# Editing a nanobody against a toxin from Gammaproteobacteria

The target, a toxin from Gammaproteobacteria: MPVRPIRLSPAAATDLRKIRQYTVEQWGLEQWLRYSDELDRRFEQLSKNPALGPVRDEIRPSLRSVPMGSHIVWYRMRVEDLEIVRVLHATMDPKMRL

The starting nanobody, numbered sequentially along the chain: EVQLVESGGGLVQAGDSLRLSCTASGRTSSIWLIAWFRQAPGKEREFVSVIFRITGGTDYADSVRGRFSISADSAKNTVYLQMNSLKPEDTAVYYCAVAFSLEGGLPTLASQYDHWGQGTQVTVSS

All structures and effects described here come from computation, and none has been measured in an experiment.

## Variant 1: isoleucine in place of Arg53

The variant with isoleucine in place of the binder's Arg53 shows greatly reduced predicted binding compared with the starting design, which remains the baseline. Arg53, in CDR2, only grazes target Ile6, yet without it the nanobody cannot be placed reliably on the toxin. So light a contact does not explain the loss, though the arginine may help shape its loop.

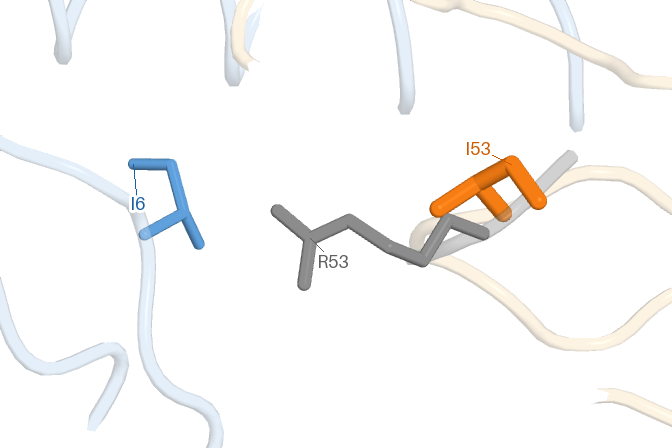
Isoleucine (orange) in place of binder Arg53 (gray), beside target Ile6 (blue). The close-ups each come from a single predicted structure, whose polar contacts are dashed; the description keeps to bonds found in a majority of the models.

## Variant 2: valine in place of Ile54

With valine in place of Ile54, the binder is predicted to perform far worse than the baseline. This CDR2 isoleucine rests against a hydrophobic patch formed by target Ile6, Leu8 and Phe43. Valine keeps the branching but is one carbon smaller, and its complex is too uncertain to interpret. It may be too short to fill the patch, and Ile54 stays.

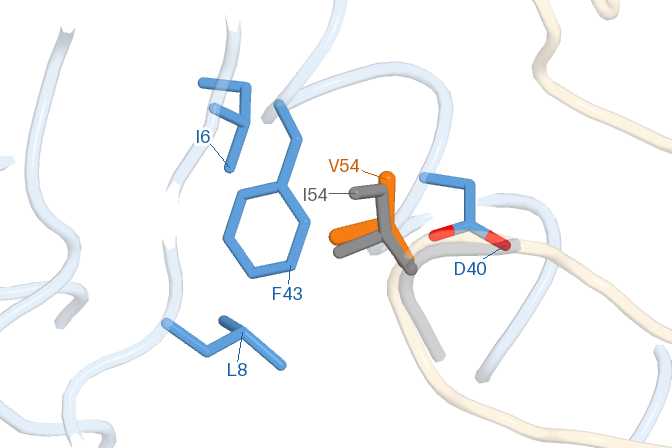
Valine in place of binder Ile54, with target Ile6, Leu8, Asp40 and Phe43.

## Variant 3: isoleucine in place of Phe52

Isoleucine in place of the binder's Phe52 is expected to weaken the complex severely. In the baseline, this CDR2 ring lies against Asp40 on a target helix, whereas the variant has no dependable binding arrangement. Both side chains are hydrophobic, which suggests that the ring's reach or flat shape is what counts. The edit is dropped.

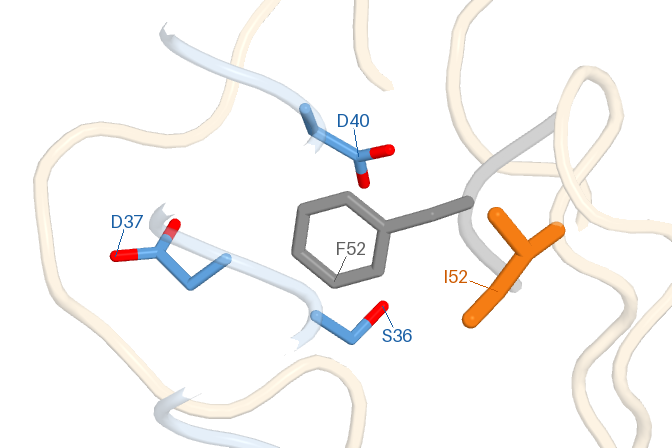
Isoleucine in place of binder Phe52, with target Ser36, Asp37 and Asp40.

## Variant 4: tyrosine in place of Phe52

Tyrosine in place of the binder's Phe52 should, by prediction, come out far ahead of the baseline. The ring still lies against target Asp40, but now also packs against Leu33 and Asp37 and forms a hydrogen bond to Asp37. Elsewhere, binder Trp32 gains contact with target Asp40, and binder Thr55 both touches and hydrogen-bonds to target Ser36.

Tyrosine preserves the aromatic ring and adds a hydroxyl, a good donor for an aspartate's carboxylate. That bond plausibly helps seat CDR2 along the helix. Tyr52 is carried forward in the new baseline.

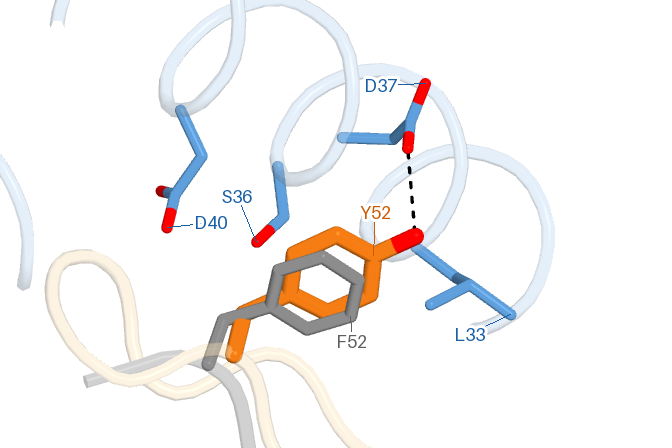
Tyrosine in place of binder Phe52, with target Leu33, Ser36, Asp37 and Asp40.

## Variant 5: tyrosine in place of Leu102

Next to the new baseline, the variant with tyrosine in place of Leu102 is predicted to bind much worse. This leucine, in the binder's CDR3, nestles against target Asp40 and Arg41 while its backbone hydrogen-bonds to Arg41 and Glu44. No trustworthy complex emerges with tyrosine. Its longer, rigid ring may not fit without displacing that backbone, and the leucine is kept.

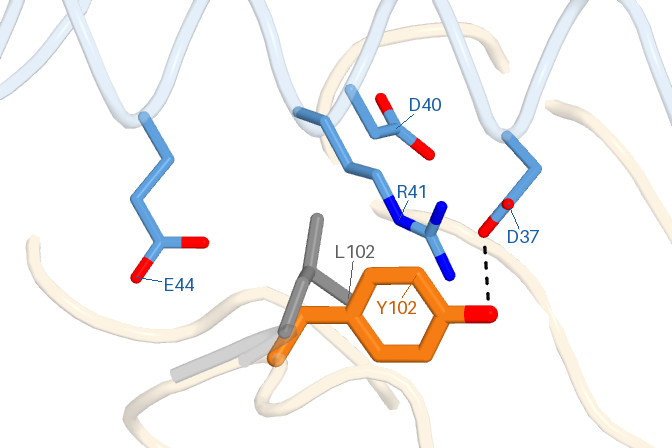
Tyrosine in place of binder Leu102, with target Asp37, Asp40, Arg41 and Glu44.

## Variant 6: leucine in place of Ser29

The variant with leucine in place of Ser29 shows sharply reduced computed binding and is set aside. Ser29, in the binder's CDR1, sits against Pro5 in a target loop. Leucine is ordinarily a reasonable partner for proline's nonpolar ring, but here it leaves the nanobody's position in doubt. There may be room only for a small side chain.

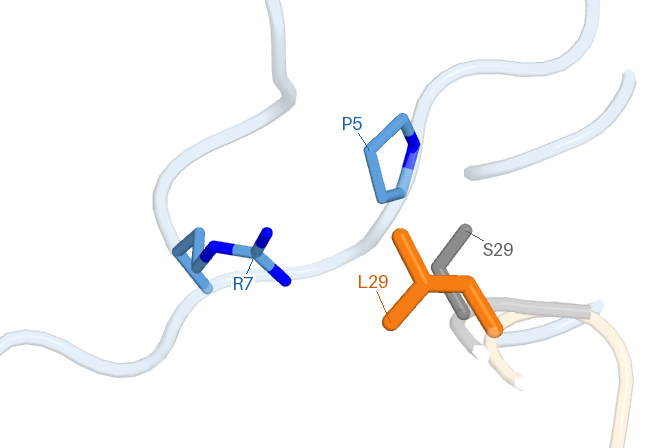
Leucine in place of binder Ser29, with target Pro5 and Arg7.

## Variant 7: valine in place of Leu102

With valine in place of Leu102, the binder is modelled as performing far worse than the baseline, so leucine remains. The prediction is too unsure to show what becomes of the packing against target Asp40 and Arg41, or the backbone bonds to Arg41 and Glu44. Valine is shorter and branches nearer the backbone. Since the larger tyrosine also loses, the site seems to select for shape as well as nonpolar character.

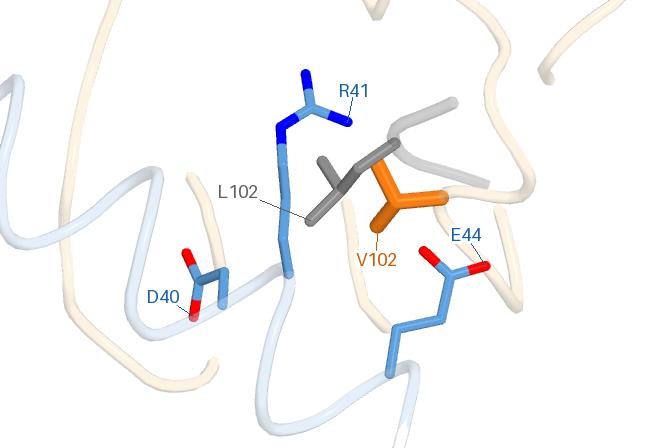
Valine in place of binder Leu102, with target Asp40, Arg41 and Glu44.

## Variant 8: valine in place of Gly57

Valine in place of the binder's Gly57 is expected to weaken the complex greatly. The backbone of this CDR2 glycine hydrogen-bonds to target Ser36, whereas valine merely brushes the target's Trp32 and Ser36. The nanobody shifts, its Tyr52 leaves target Leu33, and its Thr55 loses both packing and hydrogen bonding with target Ser36.

Having no side chain, glycine probably lets the loop approach the helix closely, so added bulk costs its neighbors their contacts too. Gly57 is retained.

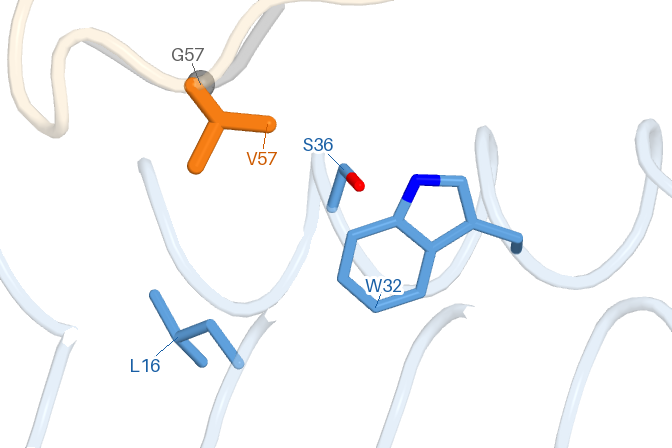
Valine in place of binder Gly57, with the old binder laid onto the new pose and target Leu16, Trp32 and Ser36 drawn.

## Variant 9: alanine in place of Ser101

Alanine in place of the binder's Ser101 is predicted to come out far behind the baseline. This CDR3 serine hydrogen-bonds to target Glu44. Alanine differs only in lacking the hydroxyl, yet it yields no convincing fit to the toxin. The bond to the glutamate is therefore likely to be an important anchor, and the serine stays.

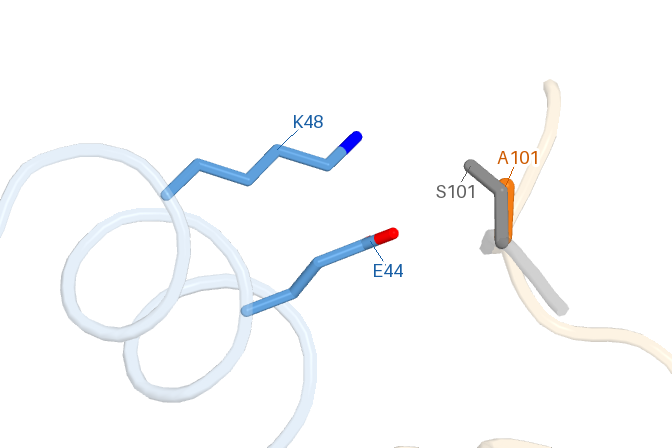
Alanine in place of binder Ser101, laid onto the earlier design's pose, with target Glu44 and Lys48.

## Variant 10: leucine in place of Ile54

Compared with the baseline, the binder with leucine in place of Ile54 is computed to bind much worse. Leucine has the same atoms as isoleucine, but branches farther from the backbone, and the defined packing against target Ile6, Leu8 and Phe43 gives way to an uncertain complex. Together with the valine result, this suggests that the patch needs both the length and the branching of isoleucine, which is kept.

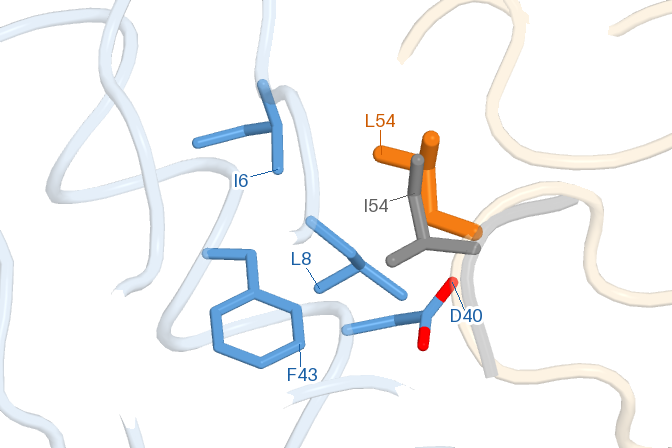
Leucine in place of binder Ile54, laid onto the earlier design's pose, with target Ile6, Leu8, Asp40 and Phe43.

## Variant 11: tyrosine in place of Thr55

The variant with tyrosine in place of Thr55 shows far lower predicted binding and is discarded. In the binder's CDR2, Thr55 is tucked against target Ser36, Leu39, Asp40 and Phe43. Its hydroxyl bonds to Ser36 and Asp40, and its backbone also bonds to Asp40.

A compact residue bearing both a hydroxyl and a methyl suits such mixed surroundings. Tyrosine, for which no reliable placement is found, probably crowds the site and carries its hydroxyl too far out.

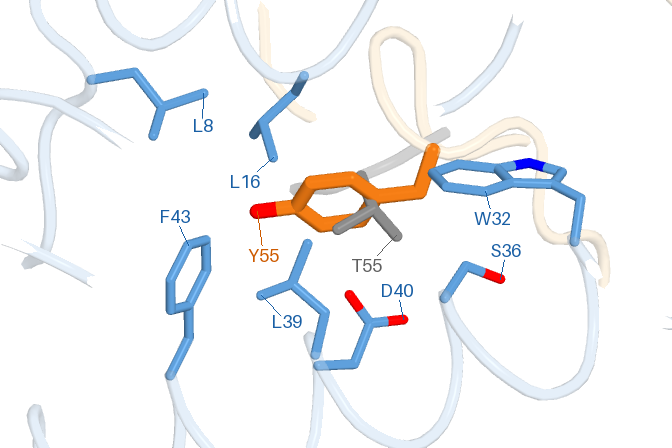
Tyrosine in place of binder Thr55, among target residues including Ser36, Leu39, Asp40 and Phe43.

## Variant 12: phenylalanine in place of Gly105

With phenylalanine in place of Gly105, the binder is predicted to perform better than the baseline. The CDR3 glycine makes only glancing contact with target Arg41, while phenylalanine forms a backbone hydrogen bond to it.

The ring itself has no evident packing partner on the target. Because glycine is unusually flexible, adding a side chain may instead steady the loop in a shape that presents its backbone to the arginine. Phe105 joins Tyr52 in the baseline.

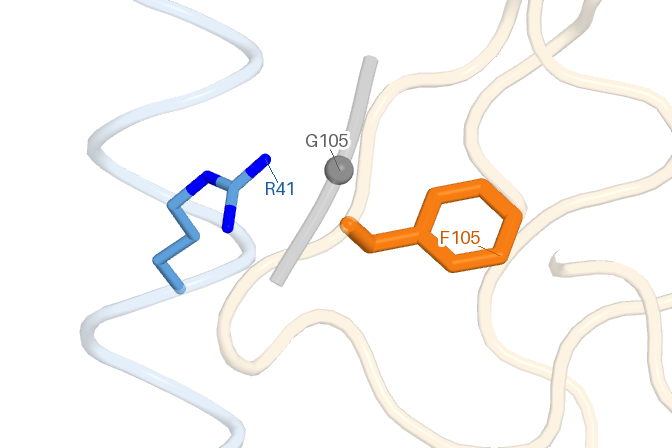
Phenylalanine in place of binder Gly105, with target Arg41.

## Variant 13: tyrosine in place of Leu102, alongside Phe105

In the binder that now carries Phe105, tyrosine in place of Leu102 is expected to weaken the complex severely. Leucine still lies against target Asp40 and Arg41, with backbone bonds to Arg41 and Glu44, and tyrosine again leaves the binding mode unresolved. The nearby edit has apparently made no room for a ring here, and the baseline is unchanged.

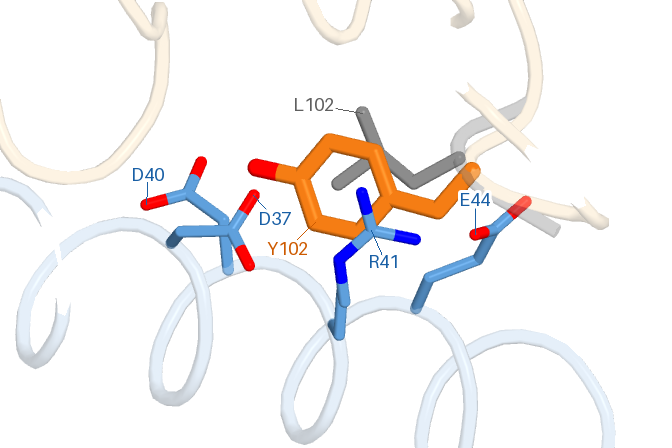
Tyrosine in place of binder Leu102, laid onto the earlier design's pose, with target Asp37, Asp40, Arg41 and Glu44.

## Variant 14: serine in place of Gly104

Serine in place of the binder's Gly104 should come out behind the baseline, according to the prediction. Either residue at this CDR3 position only skims target Arg41. The difference appears over in CDR2, where binder Ile54 loses a backbone hydrogen bond to target Asp40. Serine may alter the bend of CDR3 and with it the seating of the other loop, though the local contacts do not show how. Gly104 stays.

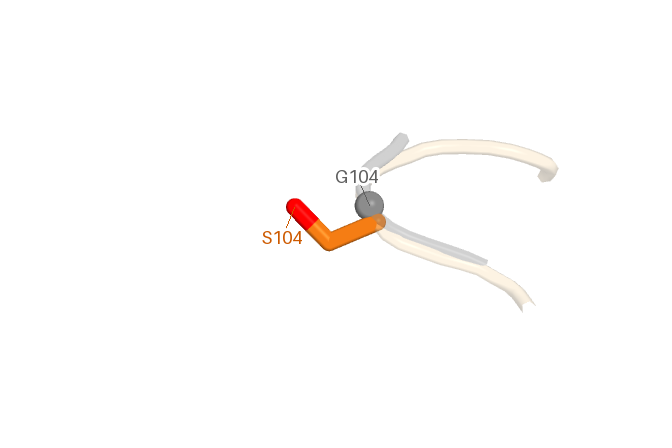
Serine in place of binder Gly104, with no target residue near enough to draw.

## Variant 15: isoleucine in place of Phe105

Next to the baseline, the binder with isoleucine in place of Phe105 is predicted to bind better. The backbone bond to target Arg41 persists, and CDR2 gains packing: binder Ile54 against target Asp40, and binder Thr55 against target Leu16.

An aromatic ring is evidently unnecessary at this position. Isoleucine branches close to the backbone and restricts it more than phenylalanine does, so the progression from glycine to phenylalanine to isoleucine fits the idea of a steadier loop, without proving it. Ile105 is carried forward.

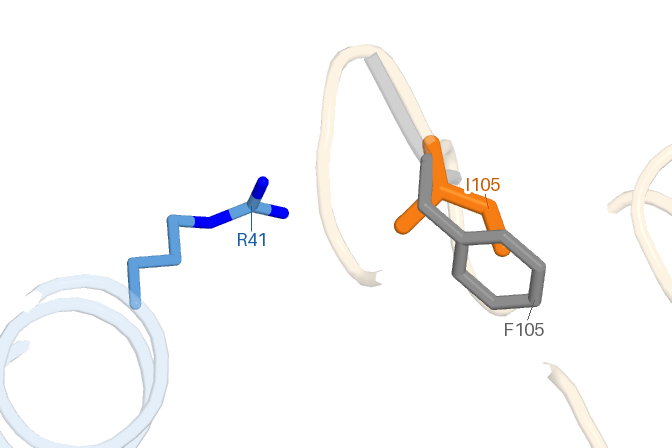
Isoleucine in place of binder Phe105, with target Arg41.

## Variant 16: tyrosine in place of Leu102, alongside Ile105

With Ile105 in the binder, tyrosine in place of Leu102 shows greatly reduced predicted binding. Leucine's side-chain contacts with target Asp40 and Arg41, and its backbone bonds to Arg41 and Glu44, again give way to a complex that cannot be modelled with confidence. The penalty appears whether binder position 105 holds glycine, phenylalanine or isoleucine, which points to a local misfit. Leu102 is retained.

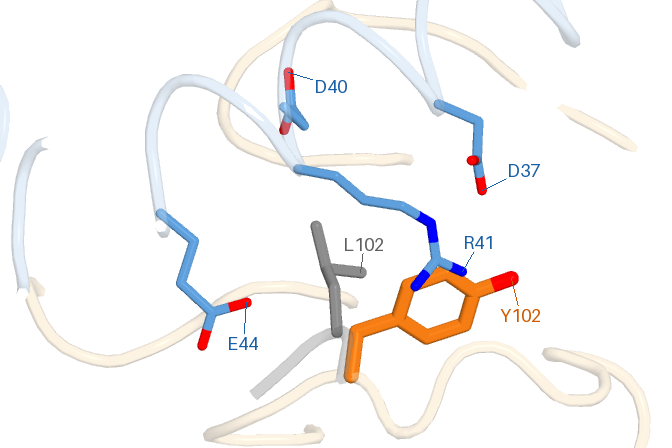
Tyrosine in place of binder Leu102, superimposed on the earlier design's pose, with target Asp37, Asp40, Arg41 and Glu44.

## Variant 17: serine in place of Gly104, alongside Ile105

With serine in place of Gly104, now next to Ile105, the binder is computed to perform far worse than the baseline. Glycine's faint contact with target Arg41 is not maintained by serine, and binder Ile105 loses its backbone bond to that arginine. Glycine can adopt backbone angles that other residues find costly, and that freedom may matter more beside a stiff isoleucine than beside phenylalanine. The edit is dropped.

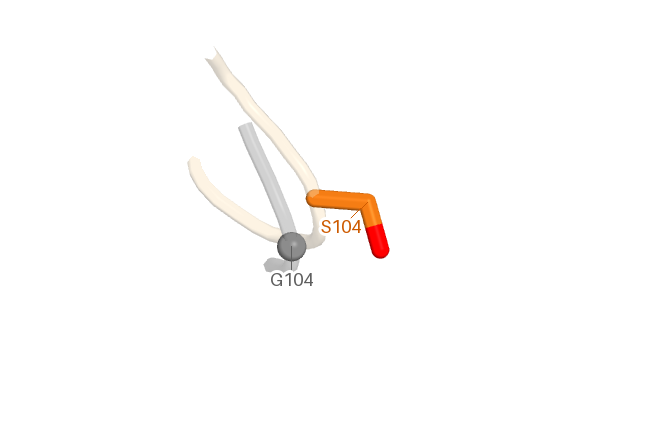
Serine in place of binder Gly104, with no target residue within drawing distance.

## Variant 18: serine in place of Glu103

Serine in place of the binder's Glu103 is expected to weaken the complex greatly. This CDR3 glutamate forms a salt bridge with target Lys48, while the short, uncharged serine finds no lasting partner. Binder Trp32 and Ile54 also lose their packing against target Asp40, and Ile54 loses its backbone bond to it. The charge pair thus seems to help align the wider interface, and Glu103 stays.

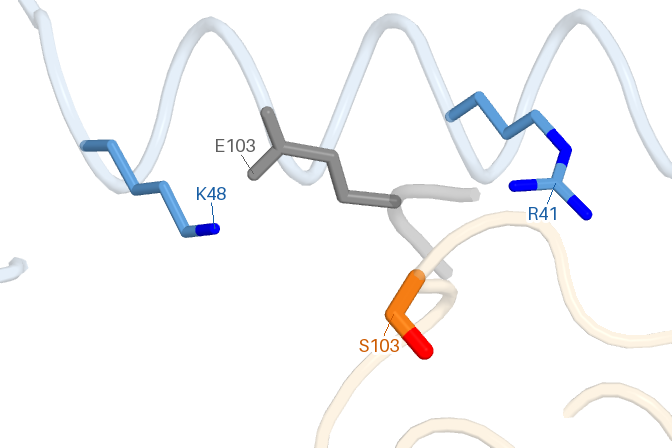
Serine in place of binder Glu103, with target Arg41 and Lys48.

## Variant 19: isoleucine in place of Ser29

Isoleucine in place of the binder's Ser29 is predicted to fall far behind the baseline and is not adopted. Where serine rests against target Pro5, isoleucine makes no consistent contact with the toxin, and the nanobody changes position. As with leucine, a bulky hydrophobic side chain appears unable to take over from the small serine.

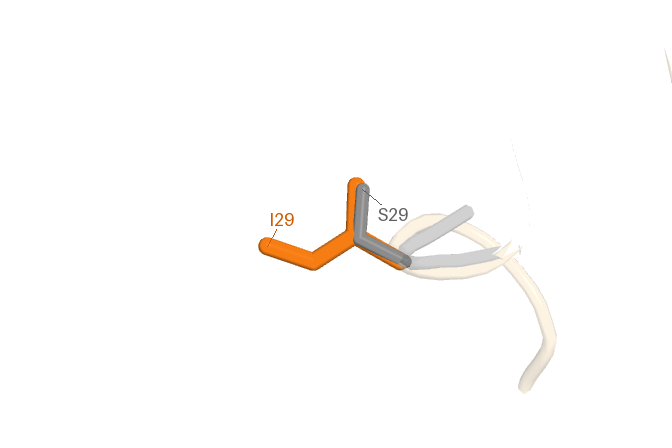
Isoleucine in place of binder Ser29, with the old binder laid onto the new pose and no target residue close enough to draw.

## The resulting design

The best design overall is variant 15, with tyrosine in place of Phe52 and isoleucine in place of Gly105. It is predicted to bind far better than the starting nanobody, and its interface is modelled with confidence.

Its sequence: EVQLVESGGGLVQAGDSLRLSCTASGRTSSIWLIAWFRQAPGKEREFVSVIYRITGGTDYADSVRGRFSISADSAKNTVYLQMNSLKPEDTAVYYCAVAFSLEGILPTLASQYDHWGQGTQVTVSS

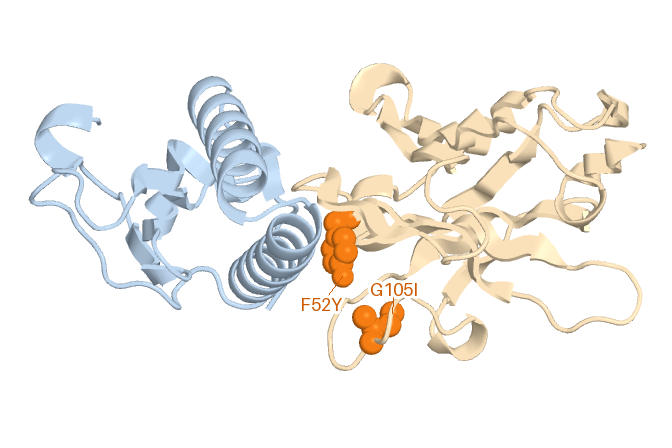
The whole final complex, with the target pale blue, the binder pale orange and the edited side chains, Tyr52 and Ile105, as orange spheres.

## What this target wants from a binder

The predictions favor a binder whose CDR2 and CDR3 fit closely along the target's helical surface from Leu33 to Lys48. In CDR2, they favor a ring with a hydroxyl at position 52 to reach target Asp37, isoleucine at 54 for the target's Ile6, Leu8 and Phe43, and a compact threonine at 55 to bond with target Ser36 and Asp40. Binder Arg53 is preferred to isoleucine, for reasons the contacts leave open.

In CDR3, they favor a hydroxyl at 101 for target Glu44, leucine at 102 against target Asp40 and Arg41, and a negative charge at 103 for target Lys48. At 105, isoleucine does best of the residues tried, perhaps by positioning the backbone toward target Arg41. In CDR1, the binder's Trp32 adds packing, though no edit tests its importance.

The predictions argue against hydrophobic bulk at binder position 29, tyrosine at 55 or 102, and giving up the glycines at 57 and 104. They also disfavor seemingly mild swaps among aliphatic residues at 54 and 102, where exact shape appears to matter.